# Fitting a minibinder to peptidase inhibitor I9

The binder covers a patch of strands and loops on peptidase inhibitor I9 from Candidatus Methanoperedens nitroreducens. This surface mixes hydrophobic and charged side chains and includes the tail of the sequence shown, which may be one domain of the protein.

Target sequence: MSKITEELSKKIEEAERIDPNQKIPVIVTFDPDLDISAIERAGLHIRNKFPEINAVSGTVTASAAKRISEIKGVKIIEYDSRVYAL

Starting binder, 92 residues: NKKEKKNEKLSKKIFKEFKKFVKKNPKKIEKELKKLKPGSTTTSYLVTLSVNFGGEFTNILSKAKKLDDDFQSDLLNAFVSYLKKKFGLYSQ

Computed backbone of the complex, before any changes:
Amino acid sequence: MSKITEELSKKIEEAERIDPNQKIPVIVTFDPDLDISAIERAGLHIRNKFPEINAVSGTVTASAAKRISEIKGVKIIEYDSRVYAL
Amino acid sequence: NKKEKKNEKLSKKIFKEFKKFVKKNPKKIEKELKKLKPGSTTTSYLVTLSVNFGGEFTNILSKAKKLDDDFQSDLLNAFVSYLKKKFGLYSQ
């Protein structure tokens, strides 16, 4: 299975066509022993941390999303869609 | 900055409440969430829990309305990511 979900893959392709510098909101889930700094160095600007589930949220460019997906300890990268509490 | 720190603190508190909710009713939550099709939206998960658990869930959800929009989306998507991981729903 690809580490990048189908919805995020579509957002990446769209960004590459329209504006490669566009920031895409994502959630990155990783192995417990992965240092978050590796994800940051690959290009994630962290907005929020969820340590109980080994996840961080923030923004990336399309190229950064691809780099993060290549990190051995990264499990999944999801699109962080606009959602409101009802 | 003070506003980001306030949102981070509130988000952390609400996430812990979501985890406690899940730990109280894990079998029923799993049963209801497995009825959702693969690729269901975060909103679909939240609606499913609201309908099936009423105030027990919606009282927690309503606290998220106090978060700035970006933090609210982060929290809600992270909670659904947690559910998917916990109940093995990702590759569906």

All structures and binding outcomes here are computational estimates, and none has been measured.

The binder lays helix 5 across the patch, with helix 1 beside the target's Asn48 to Ile53 stretch and helix 4 against its tail. Each variant is built from and compared with the reference, the best design so far. Mutations are always in the binder, and target residues are identified as such.

## Helix 5 and its neighbours

What does D70P do? Asp70 rests against target Arg47 and forms a salt bridge with target Arg82. The modelled interface deteriorates. The binder adopts a different pose, in which Pro70 has no steady partner. Losing the negative charge between two arginines is a likely cause.

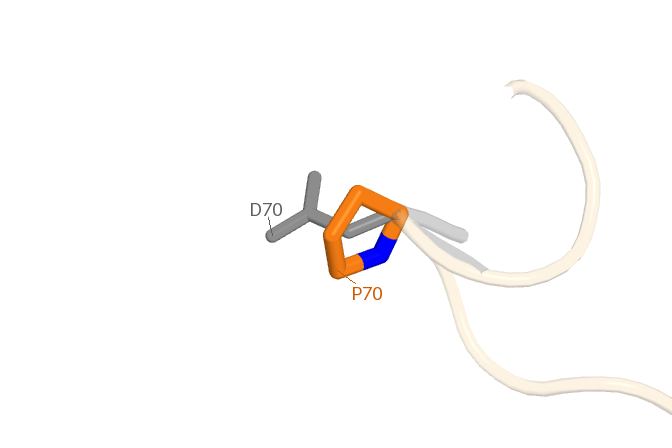
D70P, with the old binder laid onto the new pose, the old side chain gray and the new one orange; target residues, blue in other close-ups, are too distant to draw. Dashes in these pictures mark polar contacts in a single prediction; the text counts only contacts that most of the models share.

How does K19Q+L61I+N77F fare? Lys19 touches target Glu52, Leu61 touches target Ala85, and Asn77 hydrogen-bonds to the target's Asp80 and Ser81 backbone. Here the modelled interface deteriorates sharply. Gln19 and Ile61 keep the same partners, while Phe77 lies against target Ile27, Glu78 and Val83. Its ring cannot replace the hydrogen bonds, which may explain the loss, though the mutation is not isolated.

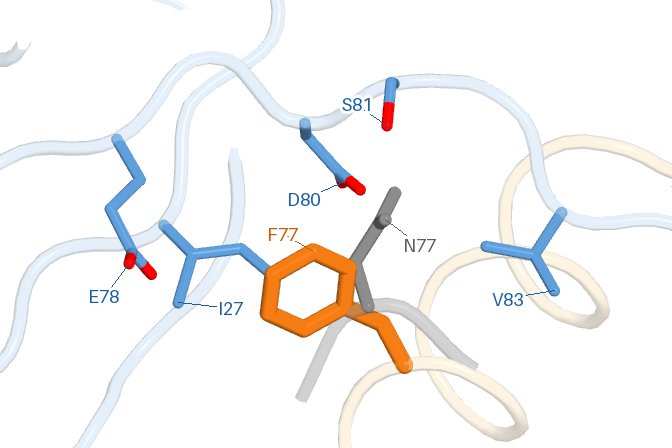
N77F among target Ile27, Glu78, Asp80, Ser81 and Val83.

What follows from L75K+A78W+Y82D? Leu75 grazes target Phe50, Ala78 sits against that ring, and Tyr82 leans on target Ile53. The result is a large deterioration of the modelled interface. The pose changes, and none of the new residues holds a steady contact. Two charges and a bulky ring together probably fit this hydrophobic patch poorly.

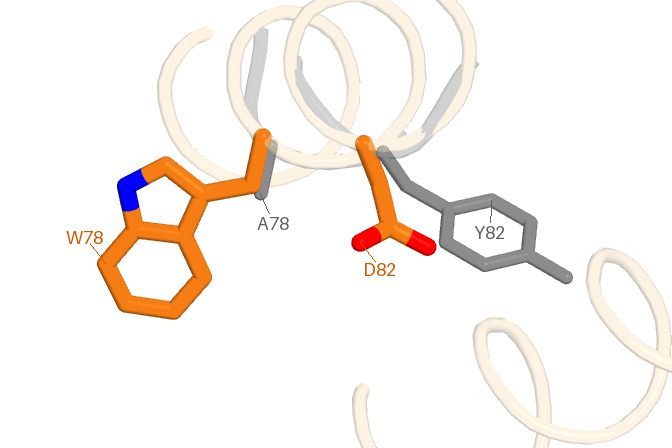
A78W and Y82D, with the old binder laid onto the new pose.

What happens with K85Q? Lys85 lightly touches target Thr29, Ile53 and Lys75. The modelled interface improves, and this variant becomes the reference. Gln85 still brushes target Thr29 and Ile53, while Phe15 gains contact with target Glu52. Removing a positive charge near target Lys75 plausibly relieves repulsion.

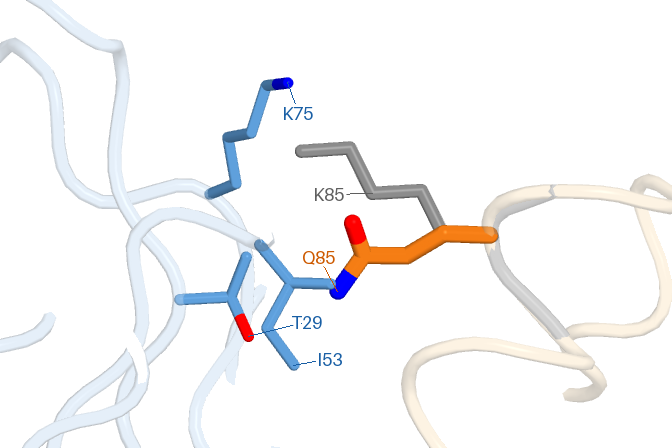
K85Q beside target Thr29, Ile53 and Lys75.

How does D70V compare? Asp70 contacts target Arg47 and pairs with target Arg82. The modelled interface deteriorates greatly. Val70 finds no lasting partner, and neighbouring Asp69 loses its contacts with target Arg82 and Tyr84. Valine and proline both remove the carboxylate, which suggests that the salt bridge helps seat this end of the helix.

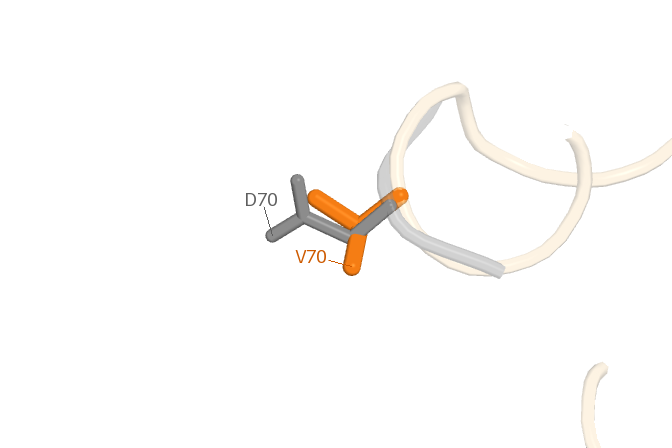
D70V, with the old binder superimposed on the new pose.

Does T43S make a difference? Thr43, in helix 3, only skims target Val83. The modelled interface is essentially unchanged, so the reference stays. Ser43 skims the same residue, and the missing methyl group seems to contribute little.

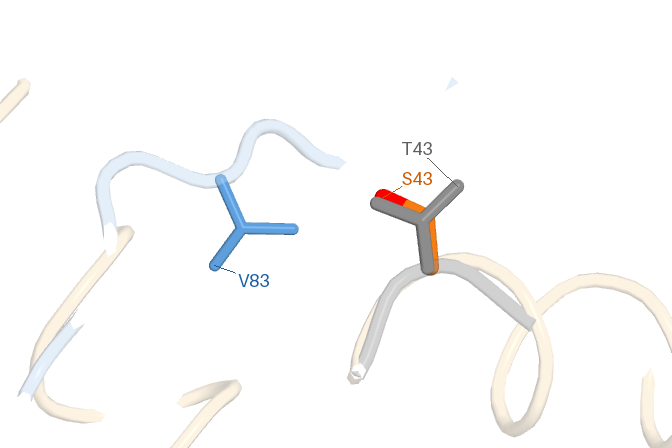
T43S next to target Val83.

## Around the target's Arg47 to Ile53 stretch

What comes of F15Y+F71L+D74S? Phe15 covers target Phe50, Glu52 and Ile53, and Phe71 lies against target Arg47 and Asn48. Asp74 forms a salt bridge with target Arg47 and a hydrogen bond with target Ser57. The modelled interface deteriorates. Tyr15 keeps the same partners, Leu71 shifts to target Asn48 and Phe50, and Ser74 hydrogen-bonds to target Asp80. That bond may be a poor exchange for those of Asp74, although the other mutations could contribute.

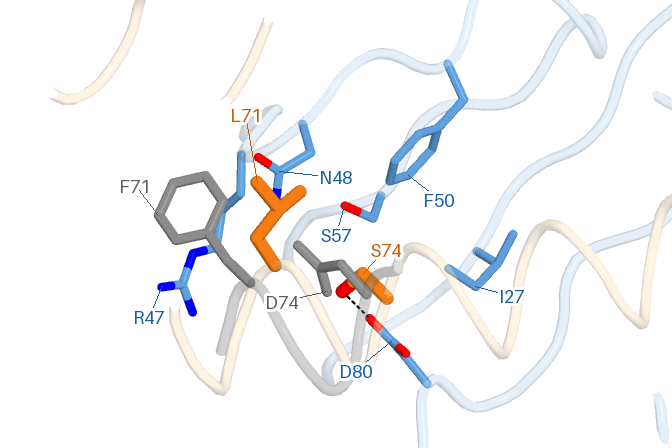
D74S and F71L with target Arg47, Asn48, Phe50, Ser57 and Asp80.

What is the effect of K19R? Lys19, in helix 1, touches target Glu52 without forming a salt bridge. With arginine the modelled interface improves, and K19R joins K85Q in the reference. Arg19 keeps the contact and adds a salt bridge, probably because its longer, forked side chain reaches the carboxylate more readily.

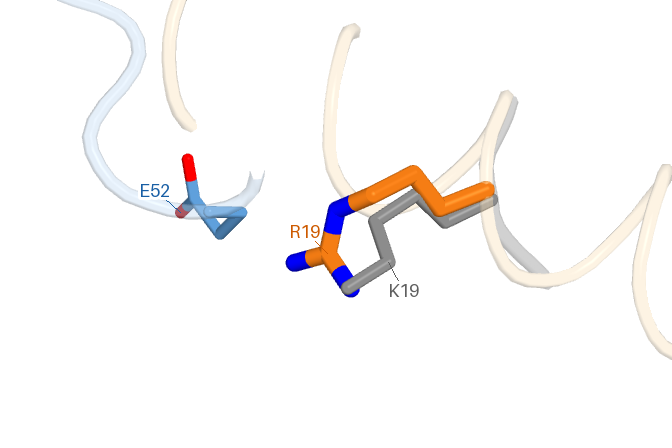
K19R with target Glu52.

Where does K12G+D74F+L75P lead? Lys12 has no steady partner, Asp74 bonds to target Arg47 and Ser57, and Leu75 brushes target Phe50. The modelled interface deteriorates severely. All three new residues make only glancing contacts, and the bonds at position 74 disappear. Glycine and proline also tend to destabilize helices, so several causes are plausible.

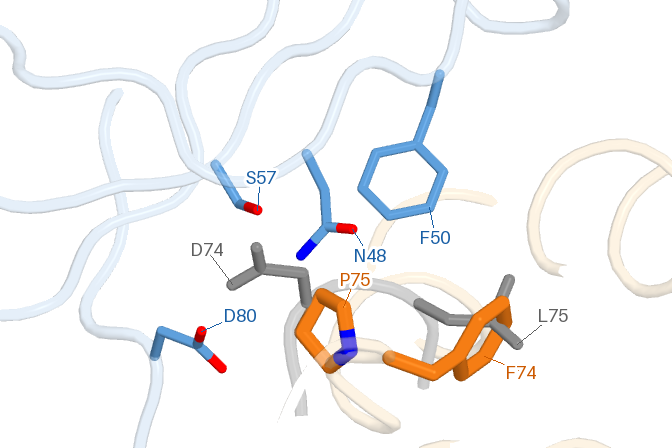
D74F and L75P near target Asn48, Phe50, Ser57 and Asp80, with the old binder laid onto the new pose.

## The target's tail and the adjoining strands

How does the binder respond to D69P? Asp69 rests on target Tyr84 and hydrogen-bonds through its own backbone to target Arg82. A steep deterioration of the modelled interface follows. Pro69 merely grazes target Arg82, and Ser11, Arg19 and Leu61 lose contacts despite gains elsewhere. Proline's rigid backbone may shift how the whole binder sits.

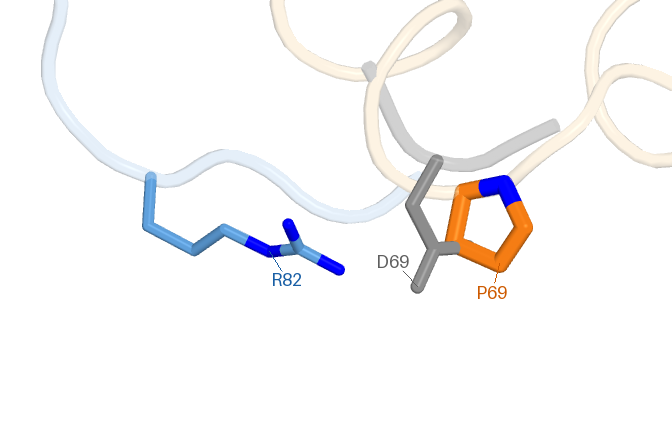
D69P near target Arg82, with the old binder overlaid on the new pose.

What about S73D+L75K+L76M? Ser73 hydrogen-bonds to the target's Arg82 and Val83 backbone, Leu75 skims target Phe50, and Leu76 lies along target Val83, Tyr84 and Ala85. The modelled interface deteriorates markedly. The binder changes pose, leaving all three new residues without steady contacts. Disrupting the close fit to the tail is a likely reason, but no single mutation can be blamed.

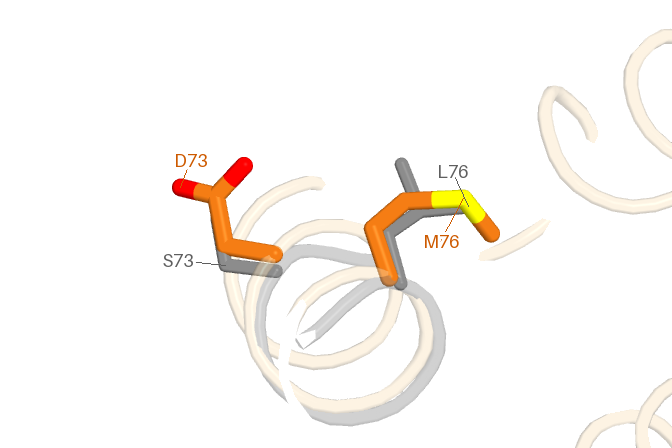
L76M and S73D, with the old binder laid onto the new pose.

What does E8Q+L61W+S81V bring? Glu8 grazes target Arg47 and Asn48, Leu61 touches target Ala85, and the binder's Ser81 hydrogen-bonds to target Glu78. The modelled interface improves, and all three mutations enter the reference. Gln8 bonds to the backbone of target Arg47, while Trp61 bonds to that of target Tyr84 and covers target Ala85 and Leu86. Val81 meets target Ile53, whose backbone now bonds to Gln85. Any of these additions might account for the gain.

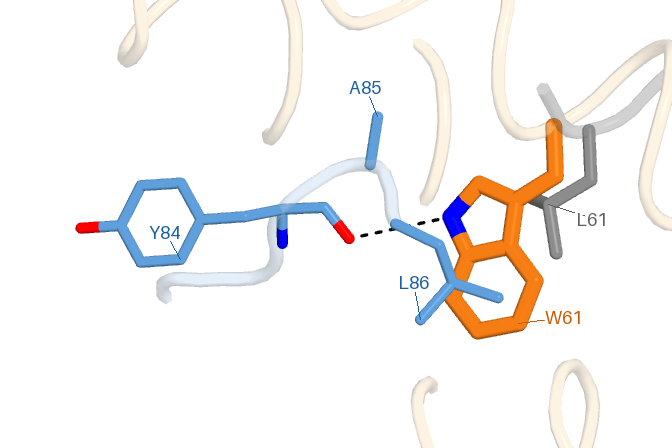
L61W alongside target Tyr84, Ala85 and Leu86.

How does S11K+D74H+Q85L turn out? Ser11 hydrogen-bonds to target Asn48, Asp74 pairs with target Arg47, and Gln85 bonds to the backbone of target Ile53. The modelled interface deteriorates substantially. Lys11 keeps its bond and adds contacts with target Lys49 and Phe50, His74 bonds to target Ser57 and Asp80, and Leu85 moves to target Thr29. Positions 8, 70, 71 and 74 all lose contacts with target Arg47, which may outweigh the additions.

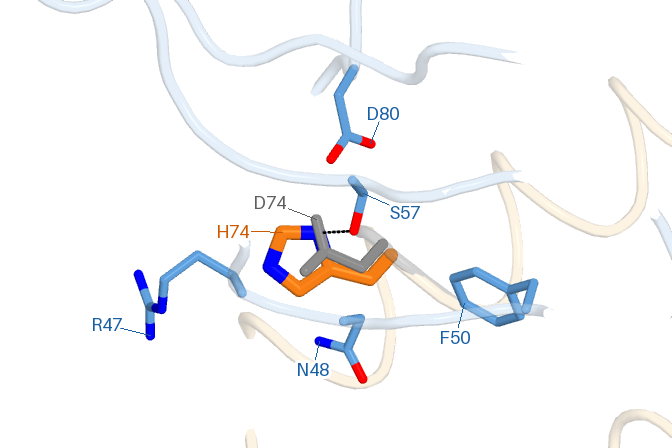
D74H among target Arg47, Asn48, Phe50, Ser57 and Asp80.

## The rim and centre of the interface

Does Q92Y matter? Gln92, at the binder's C-terminus, has no steady contact. The modelled interface stays about the same, and the reference is kept. Tyr92 just reaches target Met1, while Tyr90 loses its packing against target Glu78. This end is probably too peripheral for a ring to add much.

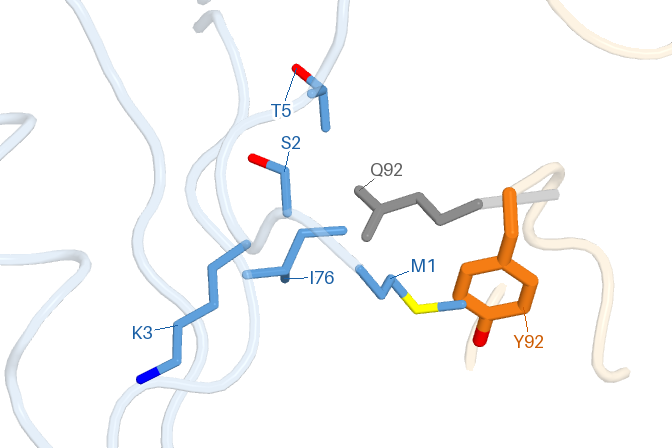
Q92Y with target Met1, Ser2, Lys3, Thr5 and Ile76.

What results from W61L+N77S+V81S? Trp61 covers the target's tail, Asn77 bonds to target Asp80 and Ser81, and Val81 touches target Ile53. This time the modelled interface deteriorates. Leu61 retains only target Ala85, and Ser77 still bonds to the target's Asp80 and Ser81 backbone. Serine at binder position 81 trades target Ile53 for target Glu78. Reduced hydrophobic contact could be responsible, as could the accompanying loss of the Arg19 salt bridge.

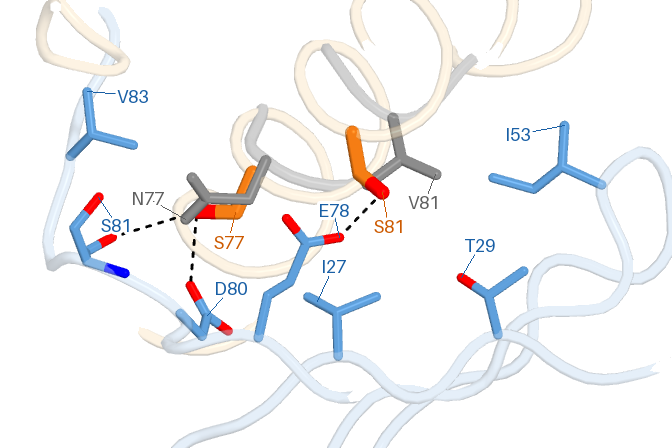
N77S and V81S with target residues including Ile27, Ile53, Glu78, Asp80 and Ser81.

What changes with F71D+S73W+D74Q? Phe71 rests on target Arg47 and Asn48, Ser73 bonds to the backbone of target Val83, and Asp74 engages target Arg47 and Ser57. The modelled interface deteriorates. Asp71 forms its own salt bridge with target Arg47, Trp73 lies over target Arg82 and Val83, and Gln74 bonds to target Asn48. The relocated bridge and new packing apparently fail to replace the original polar network.

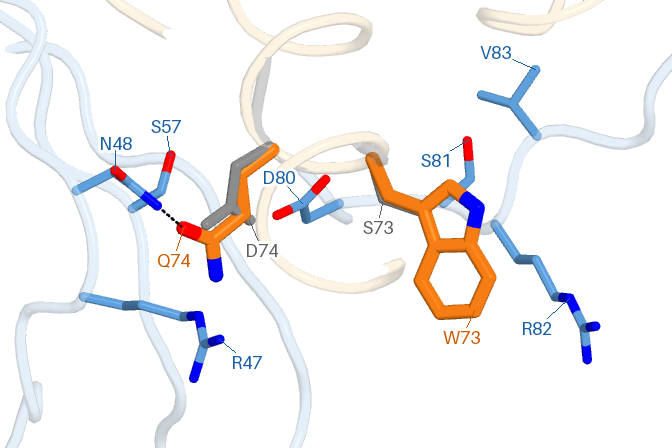
D74Q and S73W with target Arg47, Asn48, Ser57, Arg82 and Val83.

What does W61L do alone? Trp61 bonds to the backbone of target Tyr84 and touches target Ala85 and Leu86. The modelled interface holds roughly level, and the reference keeps Trp61. Leu61 reaches only target Ala85, but Asp69 and Ser73 regain bonds to target Arg82, perhaps compensating. The earlier gain therefore probably owes more to E8Q or S81V, and the loss with W61L+N77S+V81S to one or both serines.

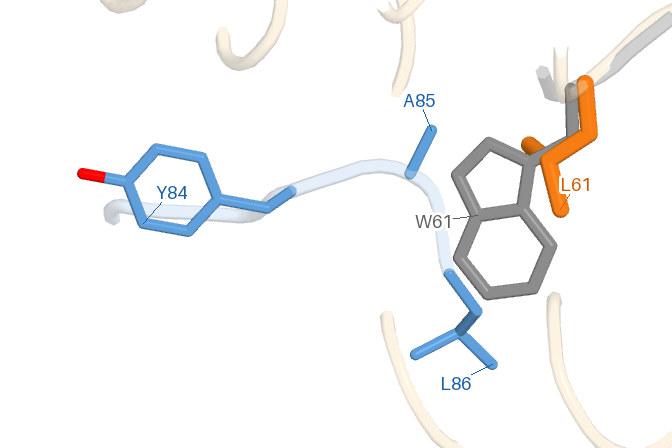
W61L beside target Tyr84, Ala85 and Leu86.

How does E4D play out? Glu4 makes faint contact with target Arg47. There is no appreciable change in the modelled interface, and the mutation is not carried forward. The shorter Asp4 has no steady partner, suggesting that the original contact counts for little.

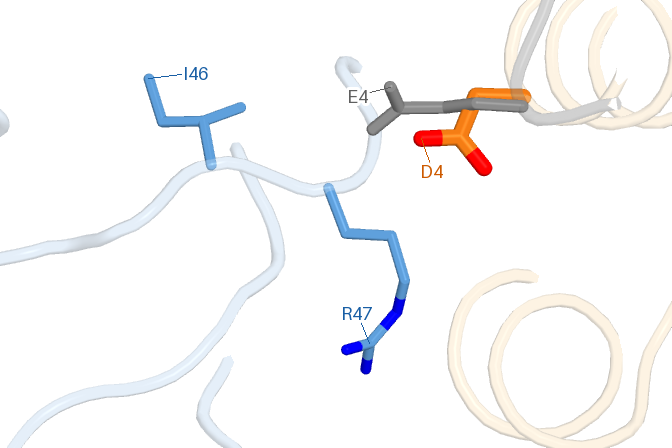
E4D near target Ile46 and Arg47.

And R19M+D74K+Q92S? Arg19 pairs with target Glu52, Asp74 pairs with target Arg47 while lying near the like-charged target Asp80, and Gln92 has no steady partner. The modelled interface deteriorates heavily. Met19 keeps contact but loses the salt bridge, Lys74 pairs with target Asp80, and Ser92 remains free. Asp70 switches its bridge from target Arg82 to target Arg47. The new charge pairs seem unable to replace the old ones, though their separate effects are unknown.

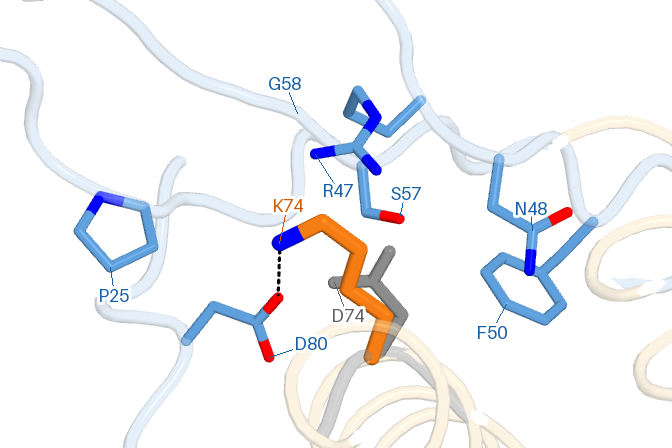
D74K among target Arg47, Asn48, Phe50, Ser57 and Asp80.

## The whole interface

The best design carries E8Q+K19R+L61W+S81V+K85Q. Its modelled interface improves greatly on that of the starting binder and is predicted with confidence.

Final binder: NKKEKKNQKLSKKIFKEFRKFVKKNPKKIEKELKKLKPGSTTTSYLVTLSVNFGGEFTNIWSKAKKLDDDFQSDLLNAFVVYLKQKFGLYSQ

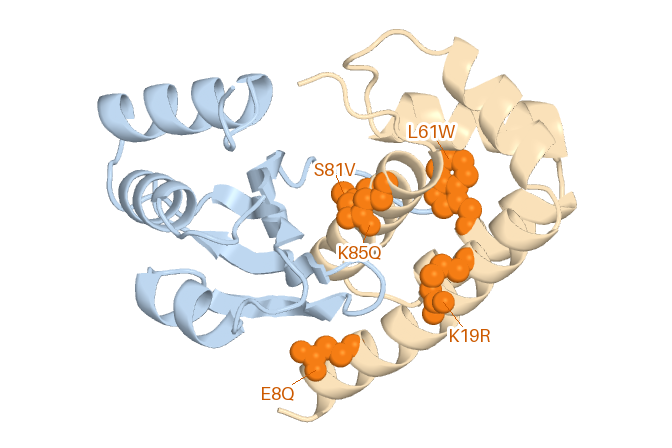
The final complex, with the target pale blue, the binder pale orange and side chains that differ from the start as orange spheres.

The predictions favor a polar centre on helix 5: Asp70 facing target Arg82, Asp74 facing target Arg47 and Ser57, and small hydrogen-bonding residues, Ser73 and Asn77, along the target's Asp80 to Val83 stretch. Single mutations support keeping Asp70. Every variant replacing Asp74, Ser73 or Asn77 also fares worse, but each carries other mutations.

Around that centre, the favored design places hydrophobic Phe15, Ala78, Val81 and Tyr82 over target Phe50 and Ile53, with Phe71 against target Arg47 and Leu76 along the tail. Either leucine or tryptophan serves at position 61. The gains traced to single mutations are Arg19, opposite target Glu52, and neutral Gln85, replacing a lysine near target Lys75. The mutations tried at positions 4, 43 and 92 make little difference.

The predictions argue against proline at position 69, losing the acid at 70, and combinations that remove the acid at 74 or bring charge and bulk onto the target's Phe50 and Ile53 patch.